# A nanobody against a PPOX class oxidoreductase

The target is a PPOX class F420-dependent oxidoreductase from Ktedonobacterales.

Target sequence: MTILDNNVQDPFAFLAPHEFLVLTTYRRDGRAVPTTVWFAYEQGKVYVTTSQTTGKIKRIRATGRVSMSPSDRIGNLKGEPTVDGVGRDASPEERPAARAALANKYGAAFQRIVGEDTPNRVYIVIEPTTR

Starting nanobody, numbered sequentially along the chain: QVQLQESGGGLVQPGGSLRLSCAASGFTFSRYDMSWVRQAPGEGREWVSYISLAIDSIYYADSVKGRFTIARDNVKNTLYLLMDSLKSDDTAVYYCARVSPRASFPPTLKGLDVWGQGTQVTVSS

Predicted complex (target, then binder):
């Protein structure tokens, strides 16, 4: 039985009304590292932004494995399920869409806090696990 | 008790520098976004700088960008504002403020749930 066939067409859709996630990334030895992030959900994908020097992007580049659960801005969980995914850098072709998804969700506030798109700004695309 | 206590304000000449400190107590400082807000005489409160942990970004008001630096020391539970190249327009009371866990991103000023008493910065020409 799959819930995707009838009631949930996308395992990430329940994330959409939330502002924050605890995004858990993993070291090569399997150790879990949770951080609280902003995110945007769009068309089955989750987008997150951070900077080039953060541990979360380094772990994503190394292992790809992530899990997510809705939270408040300081990481207190909301009692919703945790979902698994695969995270990666947005390609240059994907960056405009990732940035637009975040900007659409947060409006002028996104421009004020994130500013102009720069090489130091990273966009992470998170997709459901395959199979 | 949750408290924020600013220090380091004073009288300075244009072009001078000051370092503001904000000592935090009574909460897990490292988990919270923190900010500096200022209020000039007869004016409303204005964001000066804000640290967003969730997107790993620092906001500065355009009027201070390049001159001011926000920093935090999670070991000492202290927020800093390093102010260089001060101008008369920087004259204000400067407040340290904590962002509420319940605040939307980005917070409005009403999303700041703990405020210090403020420290006066006066830049006289």
């Amino acid at each position: 039985m799959t819930i995707l066939d009838n009631n949930v067409q996308d395992p990430f859709a329940f994330l959409a009304p939330h502002e924050f996630l605890v995004l858990t990334t993993y070291r090569r030895d399997g150790r879990a590292v949770p951080t609280t992030v902003w995110f945007a959900y769009e068309q089955g994908k989750v987008y997150v932004t951070t900077s080039q020097t953060t541990g979360k992007i380094k772990r994503i580049r190394a292992t790809g494995r992530v899990s997510m659960s809705p939270s408040d801005r300081i990481g207190n969980l909301k009692g919703e399920p945790t979902v698994d995914g695969v995270g990666r850098d947005a390609s240059p072709e994907e960056r405009p869409a990732a940035r637009a998804a975040l900007a659409n969700k947060y409006g002028a506030a996104f421009q004020r806090i994130v500013g102009e798109d720069t090489p130091n700004r990273v966009y992470i695309v998170i997709e459901p696990t395959t199979r | 008790q949750v408290q924020l206590q600013e220090s380091g304000g004073g009288l300075v000449q244009p072009g001078g520098s000051l370092r503001l400190s904000c000592a935090a107590s009574g909460f897990t400082f490292s988990r919270y976004d923190m900010s500096w807000v200022r209020q000039a005489p007869g004016e409303g409160r204005e964001w000066v700088s804000y640290i967003s942990l969730a997107i790993d970004s620092i906001y500065y008001a355009d009027s201070v960008k390049g001159r001011f630096t926000i920093a935090r020391d999670n070991v000492k539970n202290t927020l800093y504002l390093l102010m260089d190249s001060l101008k008369s327009d920087d004259t204000a009371v400067y407040y340290c403020a904590r962002v509420s866990p319940r605040a939307s991103f980005p917070p409005t000023l009403k999303g700041l749930d703990v405020w210090g008493q403020g420290t006066q910065v006066t830049v006289s020409s």

Nothing here is measured in the laboratory; all structures and effects on binding are predictions.

## CDR2 and CDR3 around target Trp38

Does Val99Ile + Phe105Pro + Pro106Asn make a better binder than the starting sequence? In CDR3, Val99 rests against target Arg73, Phe105 against target Phe20, Trp38, Tyr106 and Ile113, and Pro106 against target Ala109 and Ile113.

No, it is predicted to be a far poorer binder. No reliable bound structure emerges, so the contacts cannot tell us which mutation is responsible.

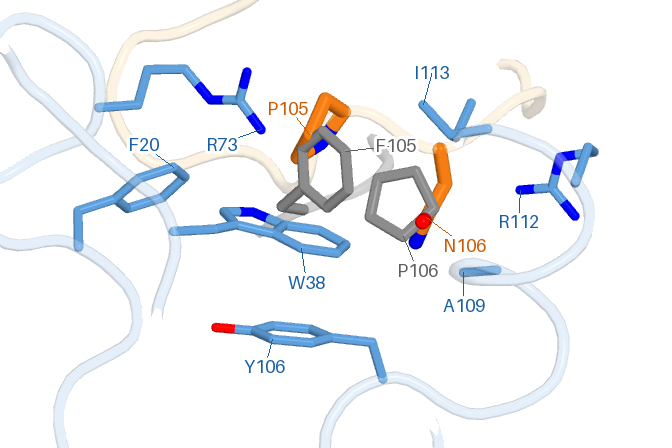
Phe105Pro + Pro106Asn overlaid on the starting complex near target Trp38, Tyr106 and Ile113, with old side chains gray, new ones orange and target residues blue. The close-ups each come from a single predicted structure, whose polar contacts are dashed; the text follows the consensus of the predictions, so the two can differ.

Would you keep or drop Ile55Val + Ile58Thr + Phe105Pro? In CDR2, Ile55 touches target Trp38, Thr49 and Ile113, while Ile58 grazes Ile113. Binder Phe105 lies against the target's aromatic patch around Trp38.

Keep it: predicted binding improves, and this becomes the parent sequence. Val55 trades target Ile113 for Val114, and Pro105 meets target Glu19 and Trp38. Binder Asp56 switches its hydrogen bond from target Ser51 to Thr50 and gains a salt bridge with target Lys56. The smaller valine may seat CDR2 better, offsetting hydrogen bonds lost at target Arg73, but its contribution is not isolated.

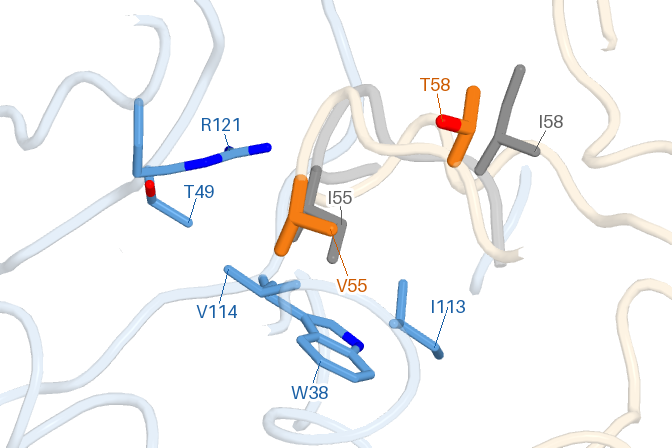
Ile55Val + Ile58Thr near target Trp38, Thr49, Ile113 and Val114.

Is Asp56Val + Ser104Asp expected to be tighter or looser than the parent sequence? Binder Asp56 engages target Thr50, Thr54, Lys56 and Arg121, whereas Ser104 in CDR3 only brushes target Arg73.

Much looser, by prediction, with no dependable placement on the target. Valine's side chain forms neither hydrogen bonds nor salt bridges, a likely cost here, though the new charge at binder position 104 may also matter.

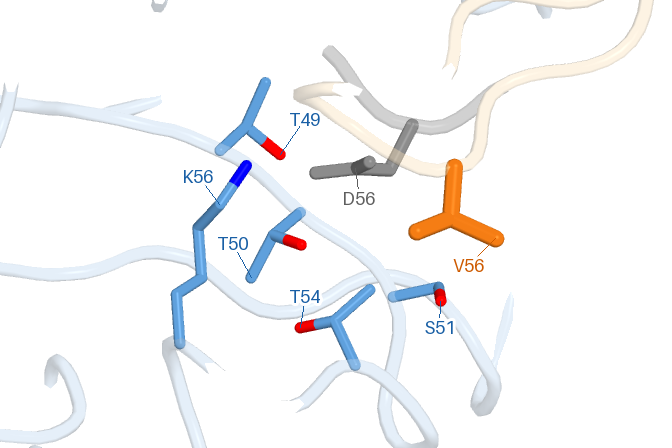
Asp56Val overlaid on the parent complex near target Thr50, Thr54 and Lys56.

What is the binding verdict on Ser52Leu + Asp56His + Ser100Gln? Binder Ser52 and Ser100 lightly touch target Ile113 and Arg73, respectively, and Asp56 pairs with target Lys56.

Unfavorable: modelled binding is weaker. Leu52 packs against target Trp38 and Ile113, and His56 hydrogen-bonds to target Ser51, but the salt bridge disappears. The added packing may not make up for replacing a compact acid with a ring.

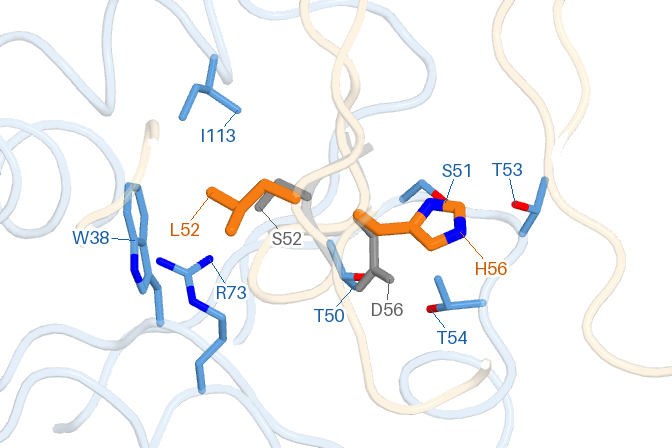
Ser52Leu + Asp56His near target Trp38, Ser51, Thr54 and Ile113.

Does Asp56Tyr + Pro106Val + Pro107Glu improve on the parent sequence? Binder Asp56 sits in the polar patch around target Thr50, Pro106 contacts target Ala109, and Pro107 skims target Arg112.

No, it is expected to bind far more poorly, and its bound arrangement is uncertain. Tyrosine may be too bulky for the aspartate's place, and removing both prolines could loosen CDR3.

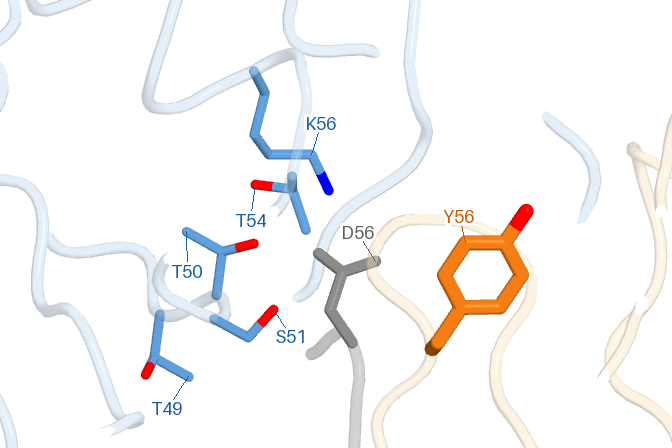
Asp56Tyr overlaid on the parent complex near target Thr50, Ser51 and Lys56.

## CDR2, CDR1 and their target partners

Should Ser57Asn + Tyr59Asp + Pro106Gly be kept or dropped? Binder Ser57 hydrogen-bonds to target Arg121 and the backbone of Ile113. Binder Tyr59 leans on target Arg112, and Pro106 on target Ala109.

Drop it, as predicted binding suffers. Asn57 preserves the hydrogen bonds, but Asp59 and Gly106 hardly reach the target, and binder Pro105 leaves target Glu19 and Trp38. Lost packing is the likely cost.

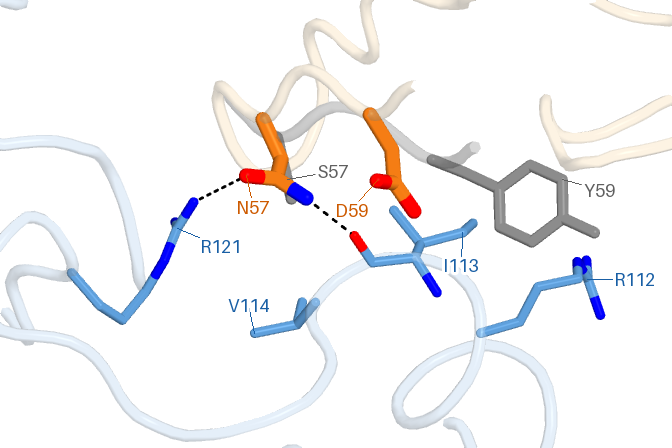
Ser57Asn + Tyr59Asp near target Arg112, Ile113 and Arg121.

Does Arg31Lys + Val55Tyr + Tyr59Trp tighten or loosen predicted binding? Arg31 in CDR1 hydrogen-bonds to the backbone of target Ile74. Binder Val55 nestles among target Trp38, Thr49 and Val114, and Tyr59 meets target Arg112.

It loosens computed binding greatly, leaving no trustworthy contacts to inspect. Tyrosine plausibly overfills the valine's space, although the other mutations may contribute.

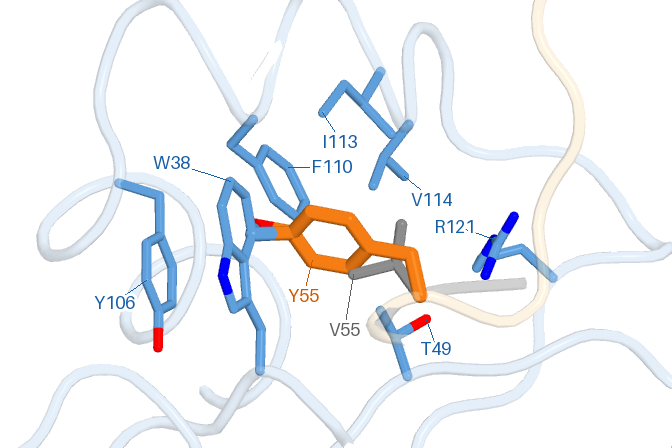
Val55Tyr near target Trp38, Thr49, Phe110 and Val114.

How does binding fare with Val55Thr + Asp56Ala + Thr58Ile? Binder Val55 lies against target Trp38 and Val114, Asp56 bonds to target Thr50 and Lys56, and Thr58 grazes target Ile113.

Unfavorably: it is predicted to be much weaker, with no convincing complex. Threonine brings a hydroxyl into a largely nonpolar site, while alanine removes the neighboring carboxylate. Either could unseat CDR2.

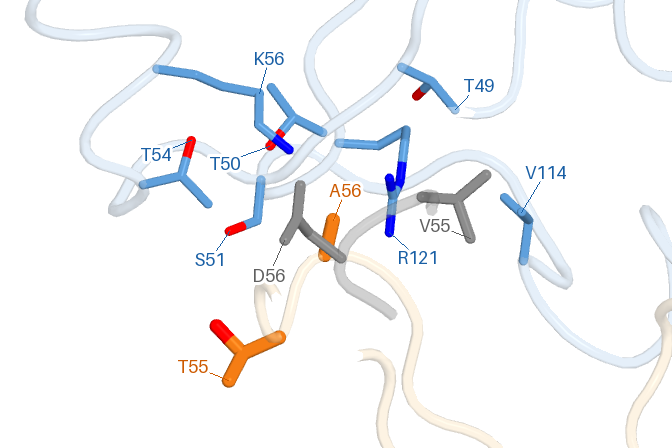
Val55Thr + Asp56Ala overlaid on the parent complex near target Thr49, Lys56 and Val114.

Is Tyr32Val + Ala54Arg + Ser57Tyr a better binder than the parent sequence? Binder Tyr32 covers target Ile74, and Ser57 bonds to target Ile113 and Arg121. Binder Ala54 touches target Phe20, Val37 and Trp38, with a backbone-to-backbone hydrogen bond to Trp38.

No, the prediction is far poorer, and the binding geometry is unresolved. Backbone pairing needs a close approach, which large side chains at binder positions 54 and 57 probably obstruct.

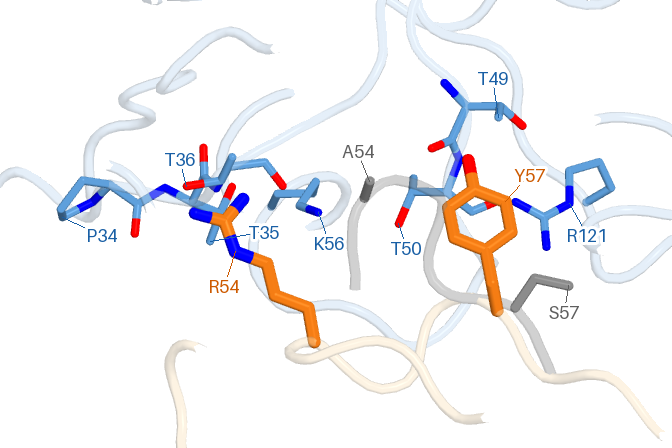
Ala54Arg + Ser57Tyr overlaid on the parent complex near target Thr36, Thr49 and Arg121.

Would you carry Tyr32Leu + Asp33Gln forward? In CDR1, Tyr32 rests on target Ile74, and Asp33 forms a salt bridge with target Arg73.

No, drop it: modelled binding suffers badly, and the nanobody cannot be placed with confidence. Neutral glutamine cannot replace the charge pairing, and leucine may cover target Ile74 less well than a ring does.

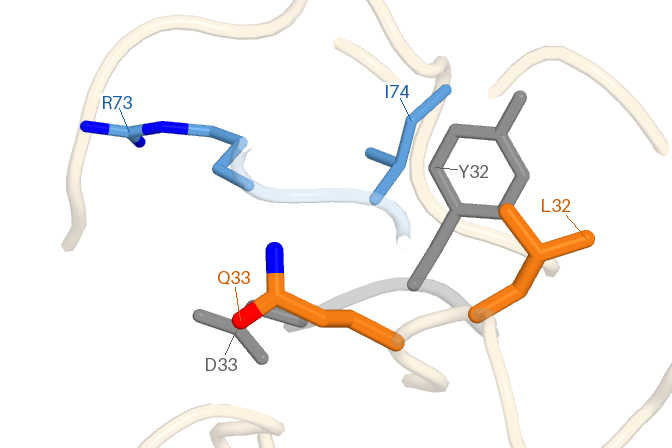
Tyr32Leu + Asp33Gln beside target Arg73 and Ile74.

## The aromatic patch, Arg73 and the nearby target helix

Is Pro105Phe + Pro106Leu + Lys110Asp modelled as a tighter or looser binder? Binder Pro105 touches target Glu19 and Trp38, Pro106 touches target Ala109, and Lys110 has no consistent partner.

Neither: predicted affinity roughly matches the parent sequence, which stays. Phe105 additionally reaches target Tyr106 and Ala109, and Leu106 keeps the Ala109 contact. Hydrogen bonds to target Arg73 return, while binder Ala54 loses target Phe20. The extra contacts bring no clear benefit.

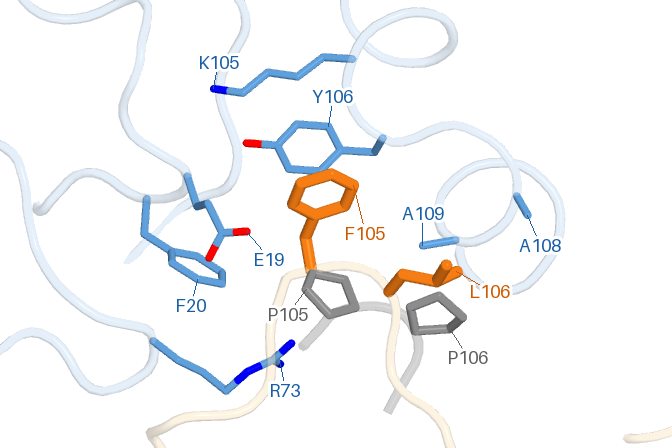
Pro105Phe + Pro106Leu near target Glu19, Tyr106 and Ala109.

What is the verdict on Leu53Pro + Val55Ile + Ala103Ser? Binder Leu53 brushes target Thr36 and Lys56, Val55 contacts target Trp38, Thr49 and Val114, and the backbone of Ala103 bonds to target Arg73.

Strongly unfavorable: computed binding is much weaker. The mutated positions keep their partners, but binder Ala54 loses its packing against target Phe20 and Trp38, and binder Asp56 shifts its hydrogen bonding from target Thr50 to Ser51. Proline or the larger isoleucine may distort CDR2, though the contacts only partly explain so large a loss.

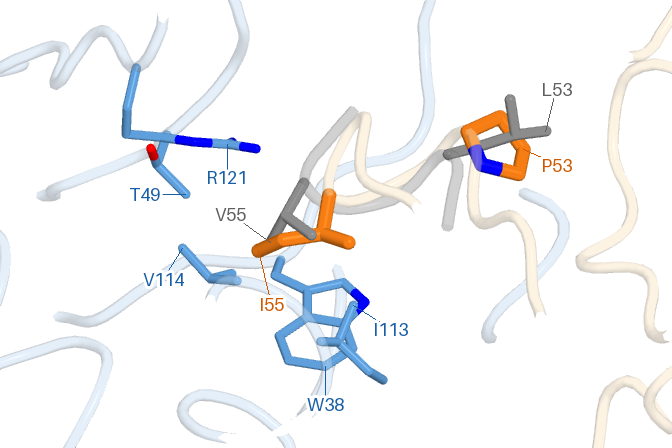
Leu53Pro + Val55Ile with target Trp38, Thr49 and Val114.

Does Arg31Met + Arg102Tyr + Pro105Trp give a better binder? Binder Arg31 bonds to the backbone of target Ile74, Arg102 makes no lasting contact, and Pro105 meets target Glu19 and Trp38.

No, it is predicted to be poorer. Met31 keeps the packing but loses the hydrogen bond. Trp105 touches target Trp38, Arg73 and Ile113, while binder Val99 loses Arg73. The missing bond or tryptophan's bulk may be responsible.

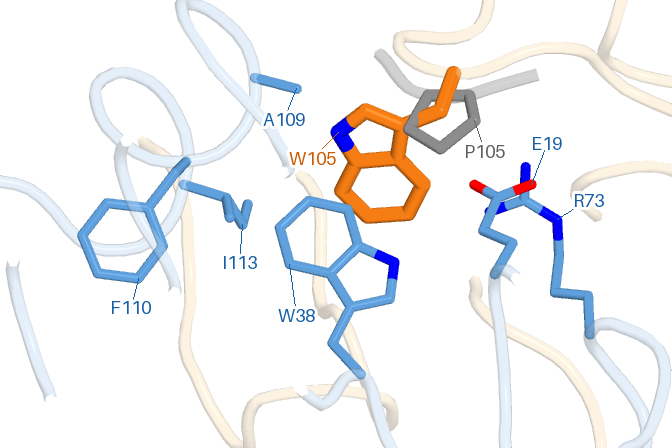
Pro105Trp near target Trp38, Arg73 and Ile113.

Is Ser52Asn + Pro105Asp one to keep or drop? Binder Ser52 only just reaches target Ile113, and Pro105 lies against target Glu19 and Trp38.

Keep it: expected binding improves, making this the parent sequence. Asn52 now packs against target Ile113. Asp105 touches target Trp38 and Ile113, forms a salt bridge with Arg73 and bonds through its backbone to Arg112. Both the fuller packing and the charge pairing could help.

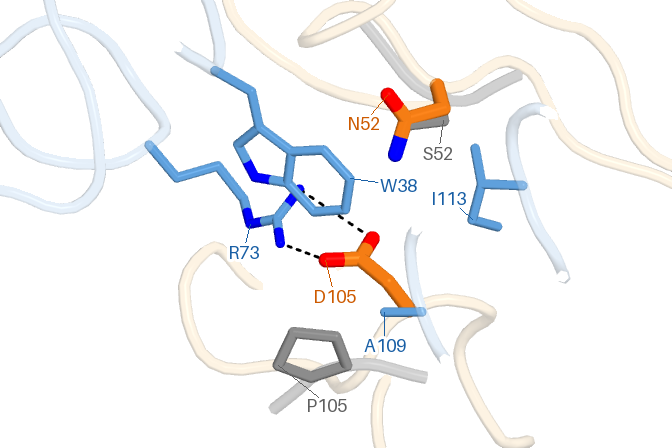
Ser52Asn + Pro105Asp near target Trp38, Arg73 and Ile113, with the previous binder overlaid on the new complex.

Is Asp105Pro + Pro106Asn + Gly111Asp predicted to bind more tightly or loosely than this parent sequence? Binder Asp105 pairs with target Arg73, Pro106 rests on target Arg112 and Ile113, and Gly111 has no stable contact.

More tightly, by prediction, and it becomes the parent sequence. Pro105 contacts target Glu19, Phe20, Trp38 and Tyr106, while Asn106 touches target Ala109 and hydrogen-bonds to Arg112. Asp111 finds no steady partner. Binder Val99, Ala103 and Ser104 gain contacts with target Arg73, perhaps compensating for the lost salt bridge. The first variant also carries Pro105 and Asn106, so its poor showing may reflect Val99Ile or the different surrounding sequence.

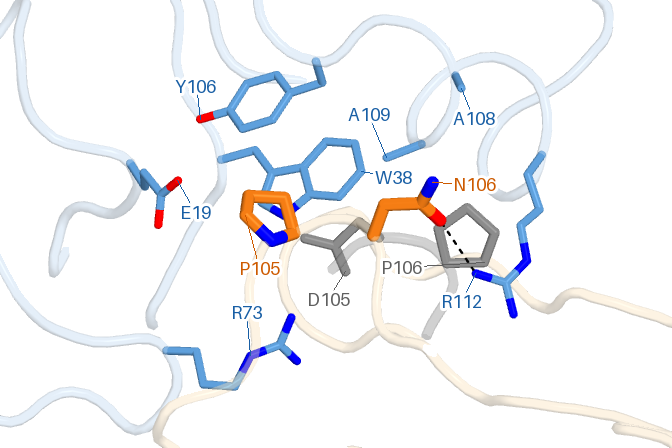
Asp105Pro + Pro106Asn near target Trp38, Tyr106 and Arg112, with the previous binder overlaid on the new complex.

## Backbone contacts with target Arg121 and Arg73

What is the binding verdict on Val55Gln + Thr58Val? Binder Val55 touches target Trp38, Thr49 and Val114 and bonds through its backbone to Arg121. Binder Thr58 skims target Ile113.

Unfavorable: predicted binding is far weaker. Gln55 keeps the backbone bond but exchanges target Thr49 for Ile113. Binder Ala54 and Asp56 lose their backbone bonds to target Trp38 and Arg121, respectively, suggesting that the longer, polar side chain displaces the loop.

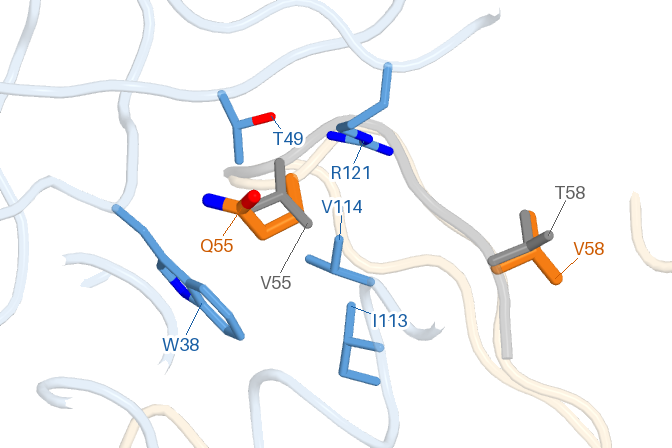
Val55Gln + Thr58Val near target Trp38, Ile113 and Arg121.

Is Asp56Val + Ala103Gln + Ser104Tyr better than the parent sequence? Binder Asp56 now hydrogen-bonds to target Ser51 and Arg121 and touches Thr54. The backbones of binder Ala103 and Ser104 hold target Arg73.

No, it is modelled as a far poorer binder, with no reliable complex. As in every variant that replaces Asp56, losing its polar side chain is a suspect, though the larger CDR3 residues could also crowd the interface.

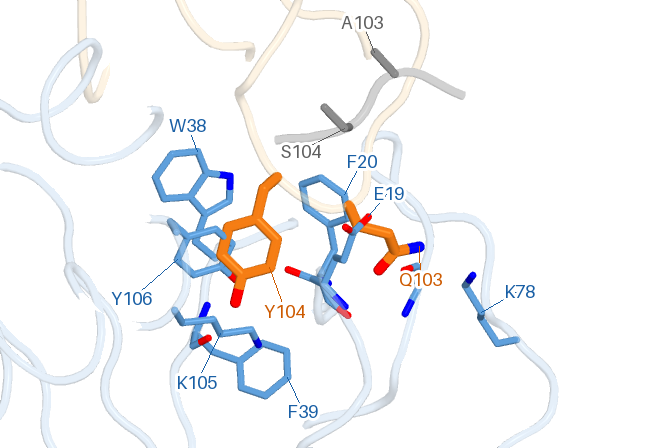
Ala103Gln + Ser104Tyr overlaid on the parent complex near target Glu19, Phe20 and Trp38.

## What this target wants from a binder

The best design carries Ser52Asn + Ile55Val + Ile58Thr + Phe105Pro + Pro106Asn + Gly111Asp and is predicted to bind far better than the start, with a confidently modelled interface.

Final sequence: QVQLQESGGGLVQPGGSLRLSCAASGFTFSRYDMSWVRQAPGEGREWVSYINLAVDSTYYADSVKGRFTIARDNVKNTLYLLMDSLKSDDTAVYYCARVSPRASPNPTLKDLDVWGQGTQVTVSS

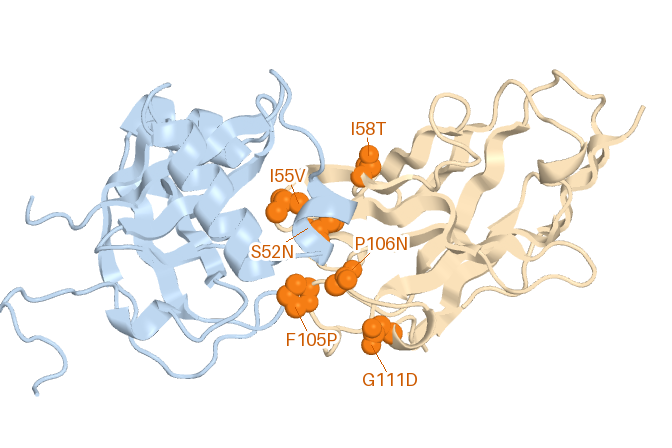
The final complex, with the target pale blue, the binder pale orange and side chains that differ from the start as orange spheres.

The predictions favor a compact CDR2: Ala54 pairing with the backbone of target Trp38, a small nonpolar Val55 beside target Val114, Asp56 in the polar patch around target Ser51, and a small hydrogen-bonding residue at 57. Binder Asn52 and Tyr59 add packing against target Ile113 and Arg112.

They also favor surrounding target Arg73 with the binder's acidic Asp33, Val99 and CDR3 backbone, while Tyr32 and Pro101 cover target Ile74. Binder position 105 is more tolerant, with proline, aspartate and phenylalanine each acceptable in some setting. The best combination sets Pro105 on the aromatic patch and lets Asn106 bond to target Arg112.

Because the mutations come in groups, these individual preferences remain inferences. The predictions argue against bulky residues at binder positions 54 to 57, polar ones at 55, and giving up the acid at 33 or 56.